# Shaping a nanobody against a PPM-type phosphatase domain

The target was a PPM-type phosphatase domain-containing protein from Acidobacteriota, possibly a single domain of it: MLRAFATTDRGPIRRTNEDAFVIDDELGVLIVADGMGGHAAGEVASRLAVEAIVGFLKRSHGEHEYSWPYGIEPHLSLNGNRLRTAIHLANRRVFRAGESHDEYTGMGTTVVCALIAGHQMIVGHVGDSRLYLLRDGLLTQTTQDDSWAAMVLGSSAFGPDAAQQHPMRNVLTNVLGAREQTDVHLQEQILAEGDRLLLCTDGLHGTLDLDALAAVLAEGTDARECADALVKKAIDGGTRDNVTALVAFCEGASHG

The starting binder was a 116-residue nanobody: EVQLVESGGGLVQAGGSLRLSCAASGSISGIDWMGWYRQAPGKQRVVVASISGGGSTFYSNSVKGRFTISRDNAKNTVYLQMNSLKPEDTAVYYCWLAKNLKYAYWGQGTQVTVSS

A model of the two together, with the target as the first chain:
């Protein structure tokens, strides 16, 4: 059984909050998205992406017949392919909206999703919003950022410290909705009792280091306390961005 | 919308040279960095070279001394001069740019094939 709560804050500098989130217990889905674009287009992009993902997951829930417009990956489970398809459909929806309206030109969003059925967790992401897992006192980042710094580390052009100090370090190399096609990253994991999840935007993880995140997640008594404390610490720590924390506690093996 | 159009790819013998070019158009205000990455069959995308508006350059170790990146800011065009080509350089080469240090856009790619 997952108990989840999300806290979001515009932050002290931004005019609007372009982050979006969903907690849907019936579908077993958790989503955080970080929208970007001028003229409030970022909030449209993140909202459209979340809506498209939830919409497809509803259509493909249970015994309904559904289509695979983006094919089937043989290495993914059924739920893995459902989430993969949902994210590709979200990319198409945001891309088409951006083409249809001048005020939305250049809009896009990150997304990080957890689709949970029983002990199965499917993680899907595009961009630099992150999912962290706290297990047995150790916080690990499940997702790998779609950033210039990560790409440079893969090419061996710089050492880890130099890549993280580069002016381009946070430039996104993959975004949902900016192009007709996007790279959708999927992982499948098994959740255990006592696991705690954090889904968050860069307003949080760009401000608080791994030790600070781990301390709040480990010491909190419920998801709301953790989410509120994380967002407060990011704001007190001087974040310049929208900040969102979605926290989930795994209290058992129940899906329902 | 940003559009990137690559050209100059093709088939070349080892030791030969090619010059890639890429013109940016559309919503191109605020370009900070332009560059190239490549993807060989079955491999991850890797950075080849990048250049800032002020002329600062970065090269991957595998191409230093052989490849030269340059740009024409007035035309929003980036070039990659590739000399002393090796079969290991065979890949699809993608032009990319970054606006406002936020998001990178990339083109459809151009194939470079180096025969031994």
């Amino acid at each position: 059984m997952l108990r989840a709560f999300a806290t979001t804050d515009r932050g002290p500098i931004r005019r609007t909050n372009e982050d979006a989130f969903v907690i849907d217990d019936e579908l077993g889905v958790l989503i955080v998205a970080d929208g970007m674009g001028g003229h409030a287009a970022g909030e449209v992009a993140s909202r459209l992406a979340v809506e498209a993902i939830v919409g497809f997951l509803k259509r493909s829930h249970g015994e309904h017949e559904y289509s695979w417009p983006y094919g089937i990956e043989p290495h993914l489970s059924l739920n893995g392919n459902r989430l993969r398809t949902a994210i590709h459909l979200a990319n198409r929806r945001v891309f088409r909206a951006g083409e249809s309206h001048d005020e939305y030109t250049g809009m896009g969003t990150t997304v990080v999703c957890a689709l949970i059925a029983g002990h199965q967790m499917i993680v899907g992401h595009v961009g630099d919003s992150r999912l962290y897992l706290l297990r047995d006192g150790l916080l690990t980042q499940t997702t790998q950022d779609d950033s210039w710094a990560a790409m440079v580390l893969g090419s061996s052009a710089f050492g880890p410290d130099a890549a993280q100090q580069h002016p381009m370090r946070n430039v996104l190399t993959n975004v949902l909705g900016a192009r007709e096609q996007t790279d959708v990253h999927l992982q499948e994991q098994i959740l255990a009792e006592g696991d705690r999840l954090l889904l968050c935007t860069d307003g949080l993880h760009g401000t608080l280091d791994l030790d600070a995140l781990a301390a709040v997640l480990a010491e909190g008594t419920d998801a709301r306390e953790c989410a509120d404390a994380l967002v407060k610490k990011a704001i007190d720590g001087g974040t310049r961005d929208n900040v969102t924390a979605l926290v989930a506690f795994c209290e058992g093996a129940s899906h329902g | 919308e940003v559009q990137l159009v690559e050209s100059g790819g093709g088939l070349v013998q080892a030791g030969g040279s090619l010059r890639l070019s890429c013109a940016a158009s559309g919503s191109i205000s605020g370009i900070d960095w332009m560059g190239w990455y490549r993807q060989a069959p079955g491999k991850q995308r890797v950075v080849v070279a990048s250049i800032s508006g002020g002329g600062s350059t970065f090269y991957s170790n595998s191409v230093k001394g052989r490849f030269t990146i340059s740009r024409d800011n007035a035309k929003n065009t980036v070039y990659l001069q590739m000399n002393s080509l090796k079969p290991e350089d065979t890949a699809v080469y993608y032009c990319w740019l970054a606006k406002n240090l936020k998001y990178a856009y990339w083109g459809q790619g151009t194939q470079v094939t180096v025969s031994s």

The target site included a helical stretch bearing Trp148, Met151 and Val152, loop residues from Ala157 to Arg179, and nearby Met36 and Gly106. Numbering is sequential along each chain, with no antibody scheme. All structures and binding effects described here were computed, and none was measured. Each round applied swaps to the incumbent, the best binder so far.

## CDR3 and CDR2

Round 1 tried Phe58Tyr/Ala104Phe, and computed binding went down. These swaps added a hydroxyl in CDR2 and a large ring in CDR3. Neither the start nor the variant docked reliably, so contacts could not explain the loss.

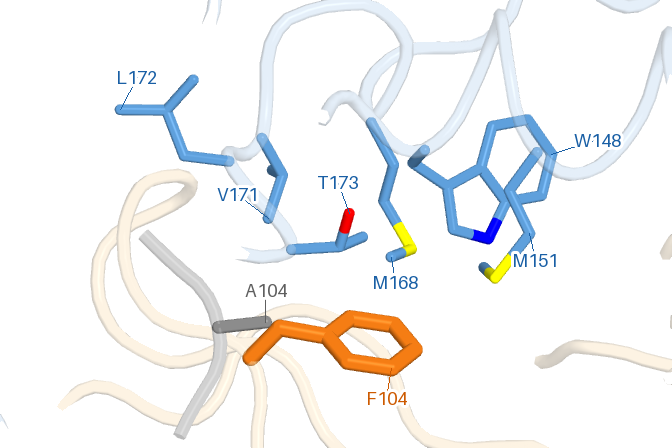
Ala104Phe near target Trp148, Val171 and Thr173, with the old side chain gray, the new one orange and target residues blue. In every panel, a dashed line is a polar contact in that particular model; the discussion ignores those that don't recur across predictions.

In round 2, Ala104Leu made the modelled interaction stronger and was kept. A well-defined complex appeared, with Leu104 resting on target Val171 and Thr173 and forming a backbone-to-backbone hydrogen bond with target Leu172. Leucine probably covered nonpolar surface that alanine was too short to reach.

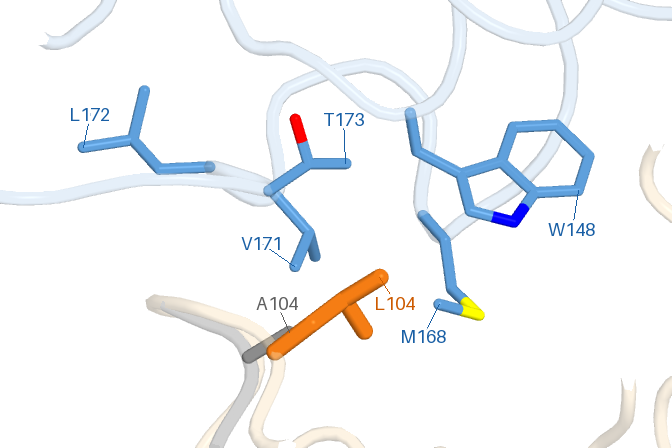
Ala104Leu beside target Val171, Leu172 and Thr173.

Round 3 introduced Ser50Pro, and computed binding went up sharply, giving a new incumbent. Serine had only grazed target His166, whereas proline sat against target Trp148. Binder Phe58 also traded His166 for target Trp148, Val152 and Ala157. Proline's nonpolar ring suits an aromatic face, and its rigidity may have helped position CDR2.

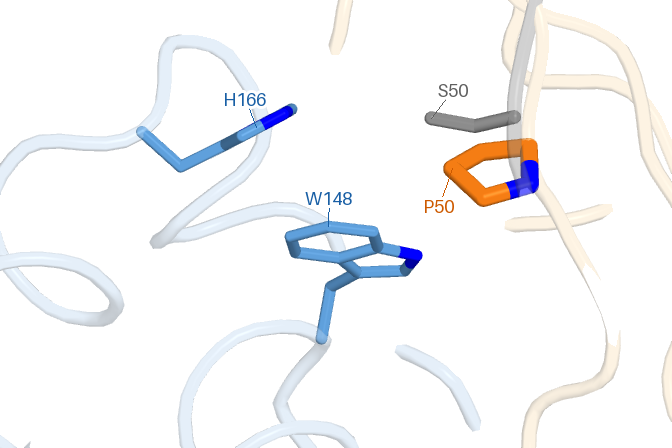
Ser50Pro with target Trp148 and His166.

With Pro50Ala/Leu101Phe/Tyr103Arg in round 4, the modelled interaction got much weaker. No reliable pose remained. In the incumbent, Pro50 had met target Trp148, and Leu101 target Met168 and Val171. Tyr103 had nestled among target Met36, Leu172, Val175 and Ala178 while hydrogen-bonding to the Gly106 backbone. Arginine's charge plausibly suited that nonpolar setting poorly, but any of the swaps could have contributed.

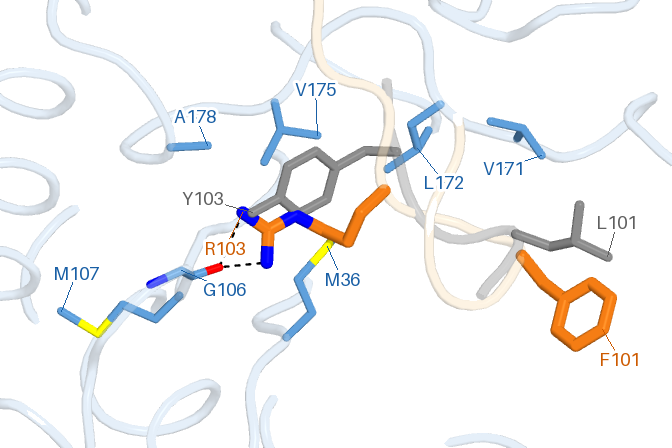
Tyr103Arg and Leu101Phe among target Met36, Gly106, Val171, Leu172 and Val175.

Round 5, Phe58Lys, left computed binding about level, and the incumbent stayed. Phenylalanine had touched target Trp148, Val152, Ala157 and Phe158, of which lysine retained only Phe158. New contacts from binder Trp33, Val46 and Ser60 to target Pro167, Ser155 and Ala157, respectively, may have compensated.

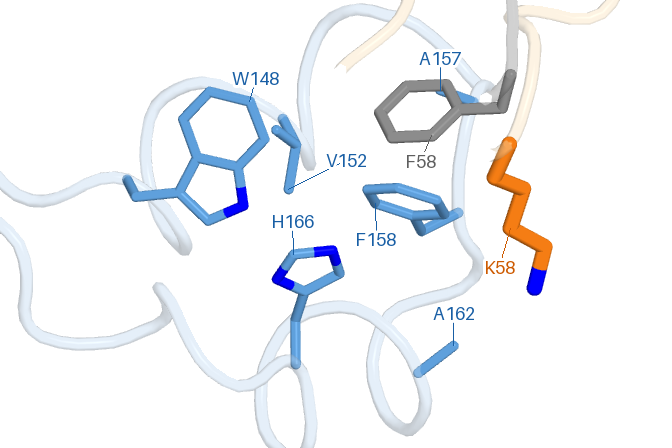
Phe58Lys near target Trp148, Val152, Ala157 and Phe158.

## Along the target loop from His166 to Thr173

Round 6 paired Trp33Phe/Ala98Ser, and computed binding went up, so both were carried forward. In CDR1, the smaller ring kept target His166 and Met168 and added Pro167. Binder position 98 still only brushed target Met168 and Val171, while binder Phe58 exchanged target Ala157 for His166. This round alone could credit neither swap.

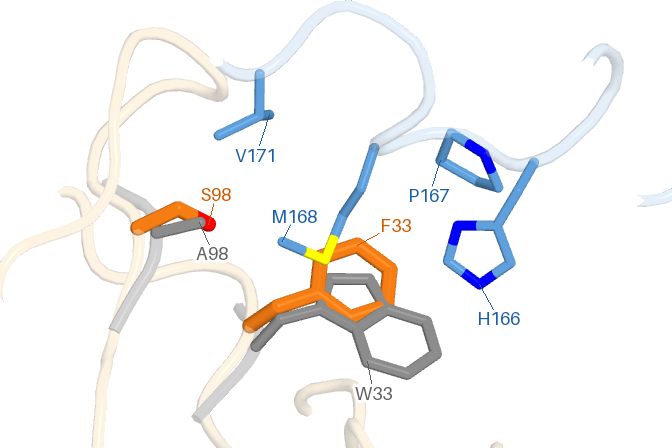
Trp33Phe and Ala98Ser beside target His166, Pro167, Met168 and Val171.

Leu101Glu/Leu104Glu, in round 7, greatly weakened the modelled interaction. Both leucines had lain against target Val171, with Met168 and Thr173 alongside, and the variant could no longer be placed with confidence. Burying carboxylates against mostly nonpolar surface is costly, a likely reason for the loss.

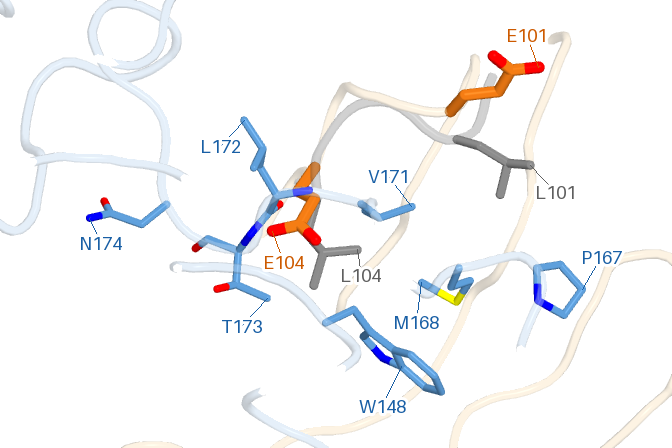
Leu104Glu and Leu101Glu overlaid on the earlier design's pose, near target Met168, Val171 and Thr173.

In round 8, Phe58Gln/Lys102Glu/Tyr105Ser strengthened the modelled interaction and became the incumbent. Gln58 gave up target Trp148 and Val152, kept Phe158 and hydrogen-bonded to His166. Glu102 preserved lysine's backbone bond to target Leu172, and position 105 had no lasting contact before or after. Binder Trp106 lost its packing against target Thr173. The new hydrogen bond may have helped, as may the changed charge, but neither was isolated.

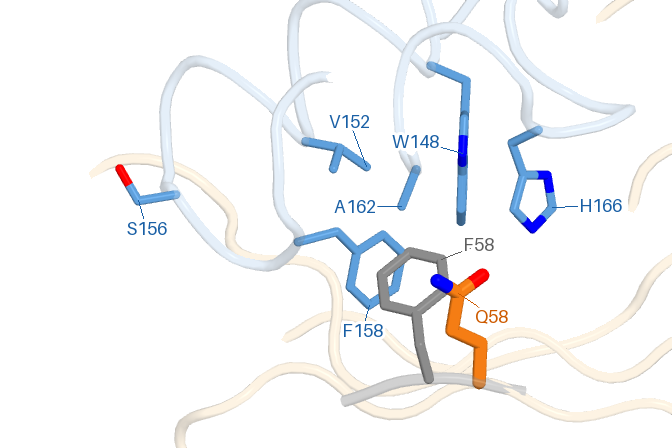
Phe58Gln among target Trp148, Val152, Phe158 and His166.

Round 9 tested Gln58Leu/Leu104Ser, and computed binding went down steeply. Leu58 still met target Phe158 but could not hydrogen-bond to His166. Ser104 held the backbone bond to target Leu172 but lost Val171. Elsewhere, binder Tyr37 replaced Arg45 against target Met151, and binder Val47 reached Phe158. Each swap removed an interaction, so either could have been responsible.

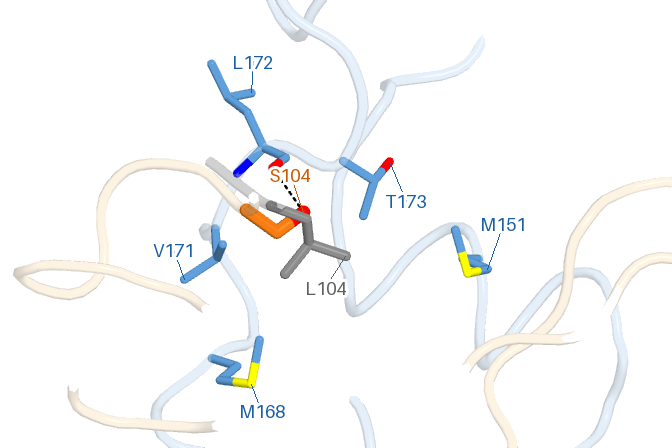
Leu104Ser beside target Val171, Leu172 and Thr173.

With Leu104Phe alone in round 10, the modelled interaction got far weaker. The new residue kept leucine's contacts and added target Trp148, Met168 and Thr173, while binder Trp106 regained Thr173. These gains did not explain the result. Perhaps the rigid ring crowded a space that fitted leucine, since touching more residues need not mean fitting better.

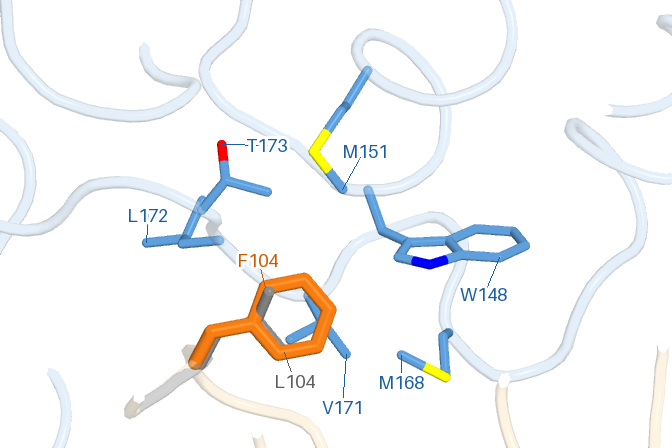
Leu104Phe among target Trp148, Met168, Val171 and Thr173.

## CDR1 opposite target His166, Pro167 and Met168

Round 11 made the reversion Phe33Trp, and computed binding held roughly steady, so Phe33 remained. Both rings now covered target His166, Pro167 and Met168. This cast doubt on Phe33 as the sole source of round 6's gain, although the binder had since changed elsewhere.

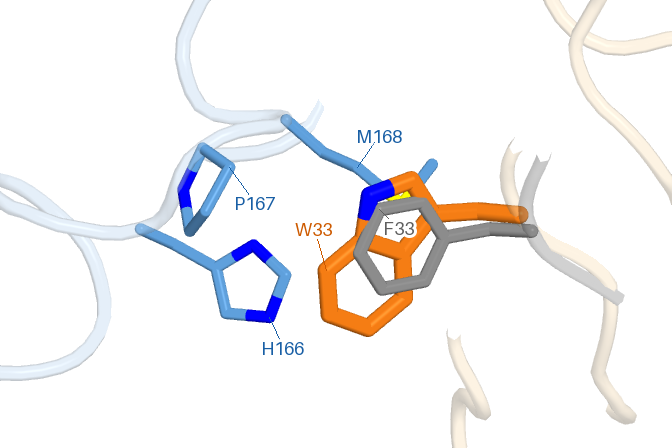
Phe33Trp with target His166, Pro167 and Met168.

Phe33Leu, in round 12, sent computed binding far down. Leucine reached target Met168 but neither His166 nor Pro167. Binder Pro50 also lost target Trp148, though binder Trp106 gained target Thr173. Hydrophobicity alone seemed insufficient here, and a broad, flat ring was probably needed to span the loop.

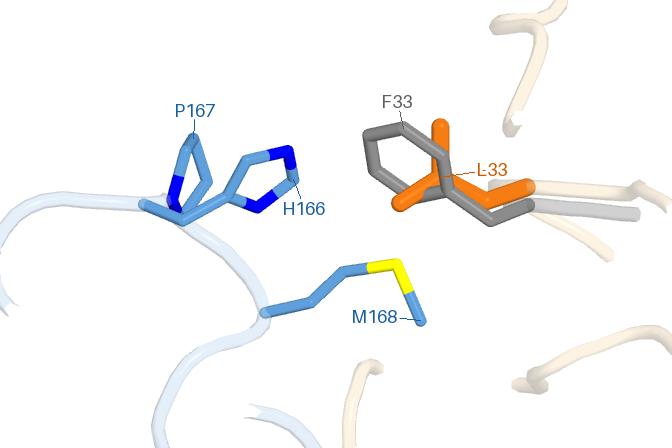
Phe33Leu with target His166, Pro167 and Met168.

Round 13 combined Phe33Met/Ser98Leu, and the modelled interaction became much weaker. Methionine merely skimmed target Met168. Leu98 reached target Val171 as binder Leu101 lost it, and binder Leu104 picked up target Trp148. The missing ring fitted the lesson of round 12, but competition for space within CDR3 was also possible.

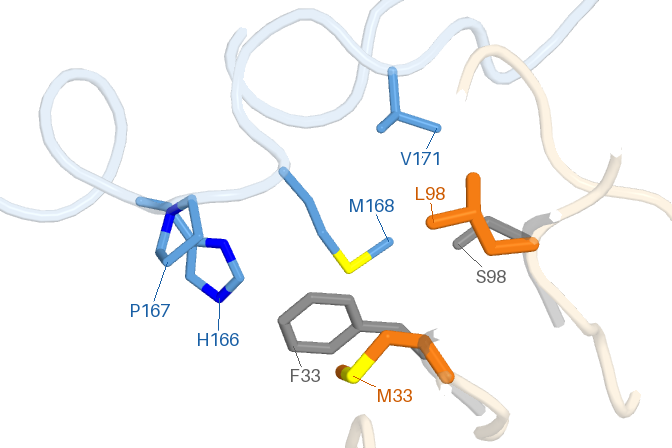
Phe33Met and Ser98Leu near target His166, Pro167, Met168 and Val171.

## CDR3 around target Val171 and Leu172

After Leu104Asn in round 14, computed binding went down heavily. Leucine had supplied packing against target Val171 and a backbone bond to Leu172, whereas the variant had no dependable pose. Asparagine is similar in size but polar, which suggested that nonpolar character mattered along with shape.

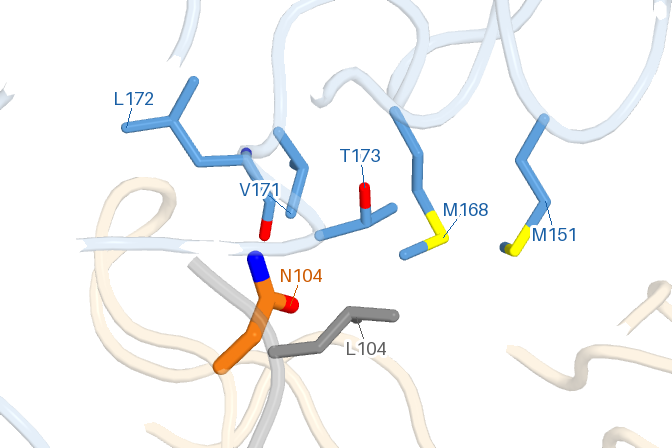
Leu104Asn overlaid on the earlier design's pose, beside target Val171, Leu172 and Thr173.

Round 15 brought Tyr103His and a much weaker modelled interaction. Docking again became uncertain. Shorter and more polar than tyrosine, histidine probably could neither fill the space among target Met36, Leu172, Val175 and Ala178 nor reach the Gly106 backbone.

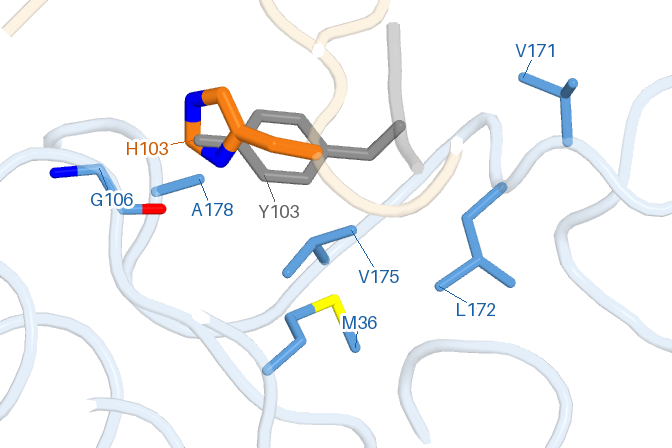
Tyr103His among target Met36, Gly106, Leu172, Val175 and Ala178.

## The CDRs around target His166 and Pro167

In round 16, Phe33Leu/Gln58Leu drove computed binding sharply down. Leu33 retained only target Met168 and Leu58 only target Phe158, so both positions lost His166. Binder Arg45 also left target Met151. Because Phe33Leu had been very damaging alone, any cost of Gln58Leu remained unresolved.

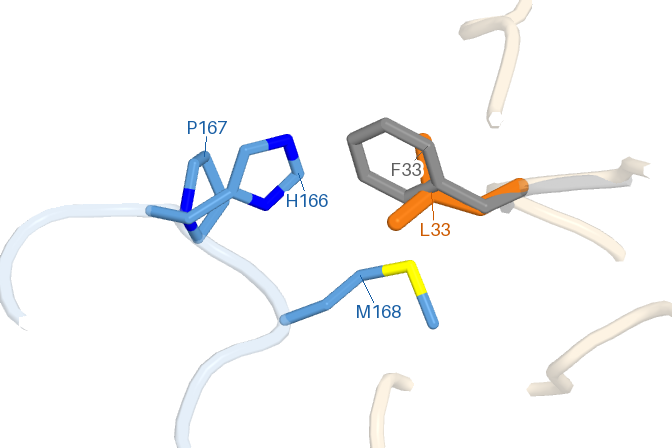
Phe33Leu beside target His166, Pro167 and Met168.

Round 17 tried Ser27Ala/Phe33Tyr/Leu101Phe, and the modelled interaction was essentially unchanged, leaving the incumbent in place. Ala27 lost a marginal contact with target Thr105, and Tyr33 kept target His166, Pro167 and Met168. Phe101 held target Val171 while trading Met168 for Pro167. Its apparent tolerance here suggested that round 4's loss owed more to the other swaps.

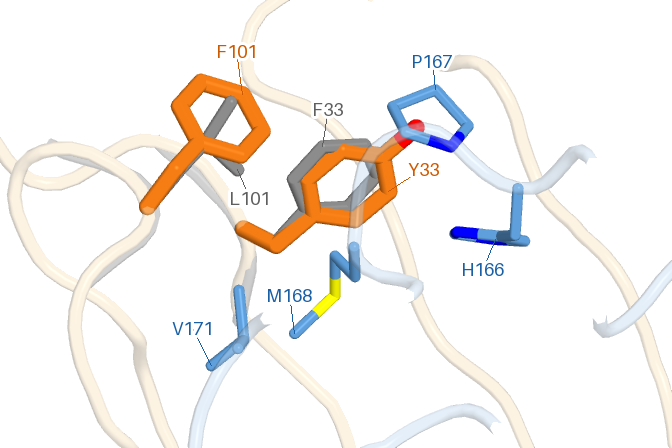
Phe33Tyr and Leu101Phe near target His166, Pro167, Met168 and Val171.

## The whole interface

The best design came from round 8 and carried Trp33Phe/Ser50Pro/Phe58Gln/Ala98Ser/Lys102Glu/Ala104Leu/Tyr105Ser. Its computed binding was far stronger than the start's, and its interface was confidently predicted.

Its sequence was: EVQLVESGGGLVQAGGSLRLSCAASGSISGIDFMGWYRQAPGKQRVVVAPISGGGSTQYSNSVKGRFTISRDNAKNTVYLQMNSLKPEDTAVYYCWLSKNLEYLSWGQGTQVTVSS

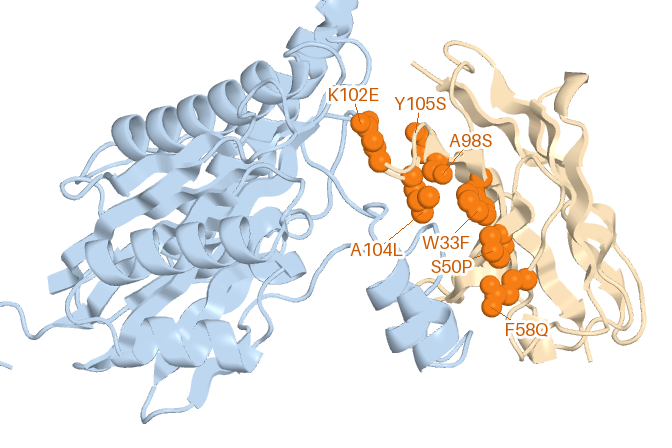
The final complex, with the target pale blue, the binder pale orange and side chains differing from the start as orange spheres.

The predictions favored a CDR3 whose backbone bonded to target Leu172 at binder positions 102 and 104. Between them, they favored Tyr103, which combined nonpolar packing with a hydrogen bond to target Gly106. Position 104 did best with leucine against target Val171, while position 101 appeared to accept leucine or phenylalanine.

Elsewhere, they favored an aromatic ring at binder position 33, across target His166 to Met168, and proline at binder position 50, against target Trp148 and Phe158. Binder position 58 was more permissive, with glutamine offering a hydrogen bond to His166. Framework residues Arg45, Val46 and Val47 also lay against the target helix, though none was varied.

The predictions argued against leucine at 33, histidine at 103, and alanine, asparagine or phenylalanine at 104. On the less direct evidence of combined swaps, they also disfavored charged side chains at 101, 103 and 104, where the binder met the target's nonpolar surface.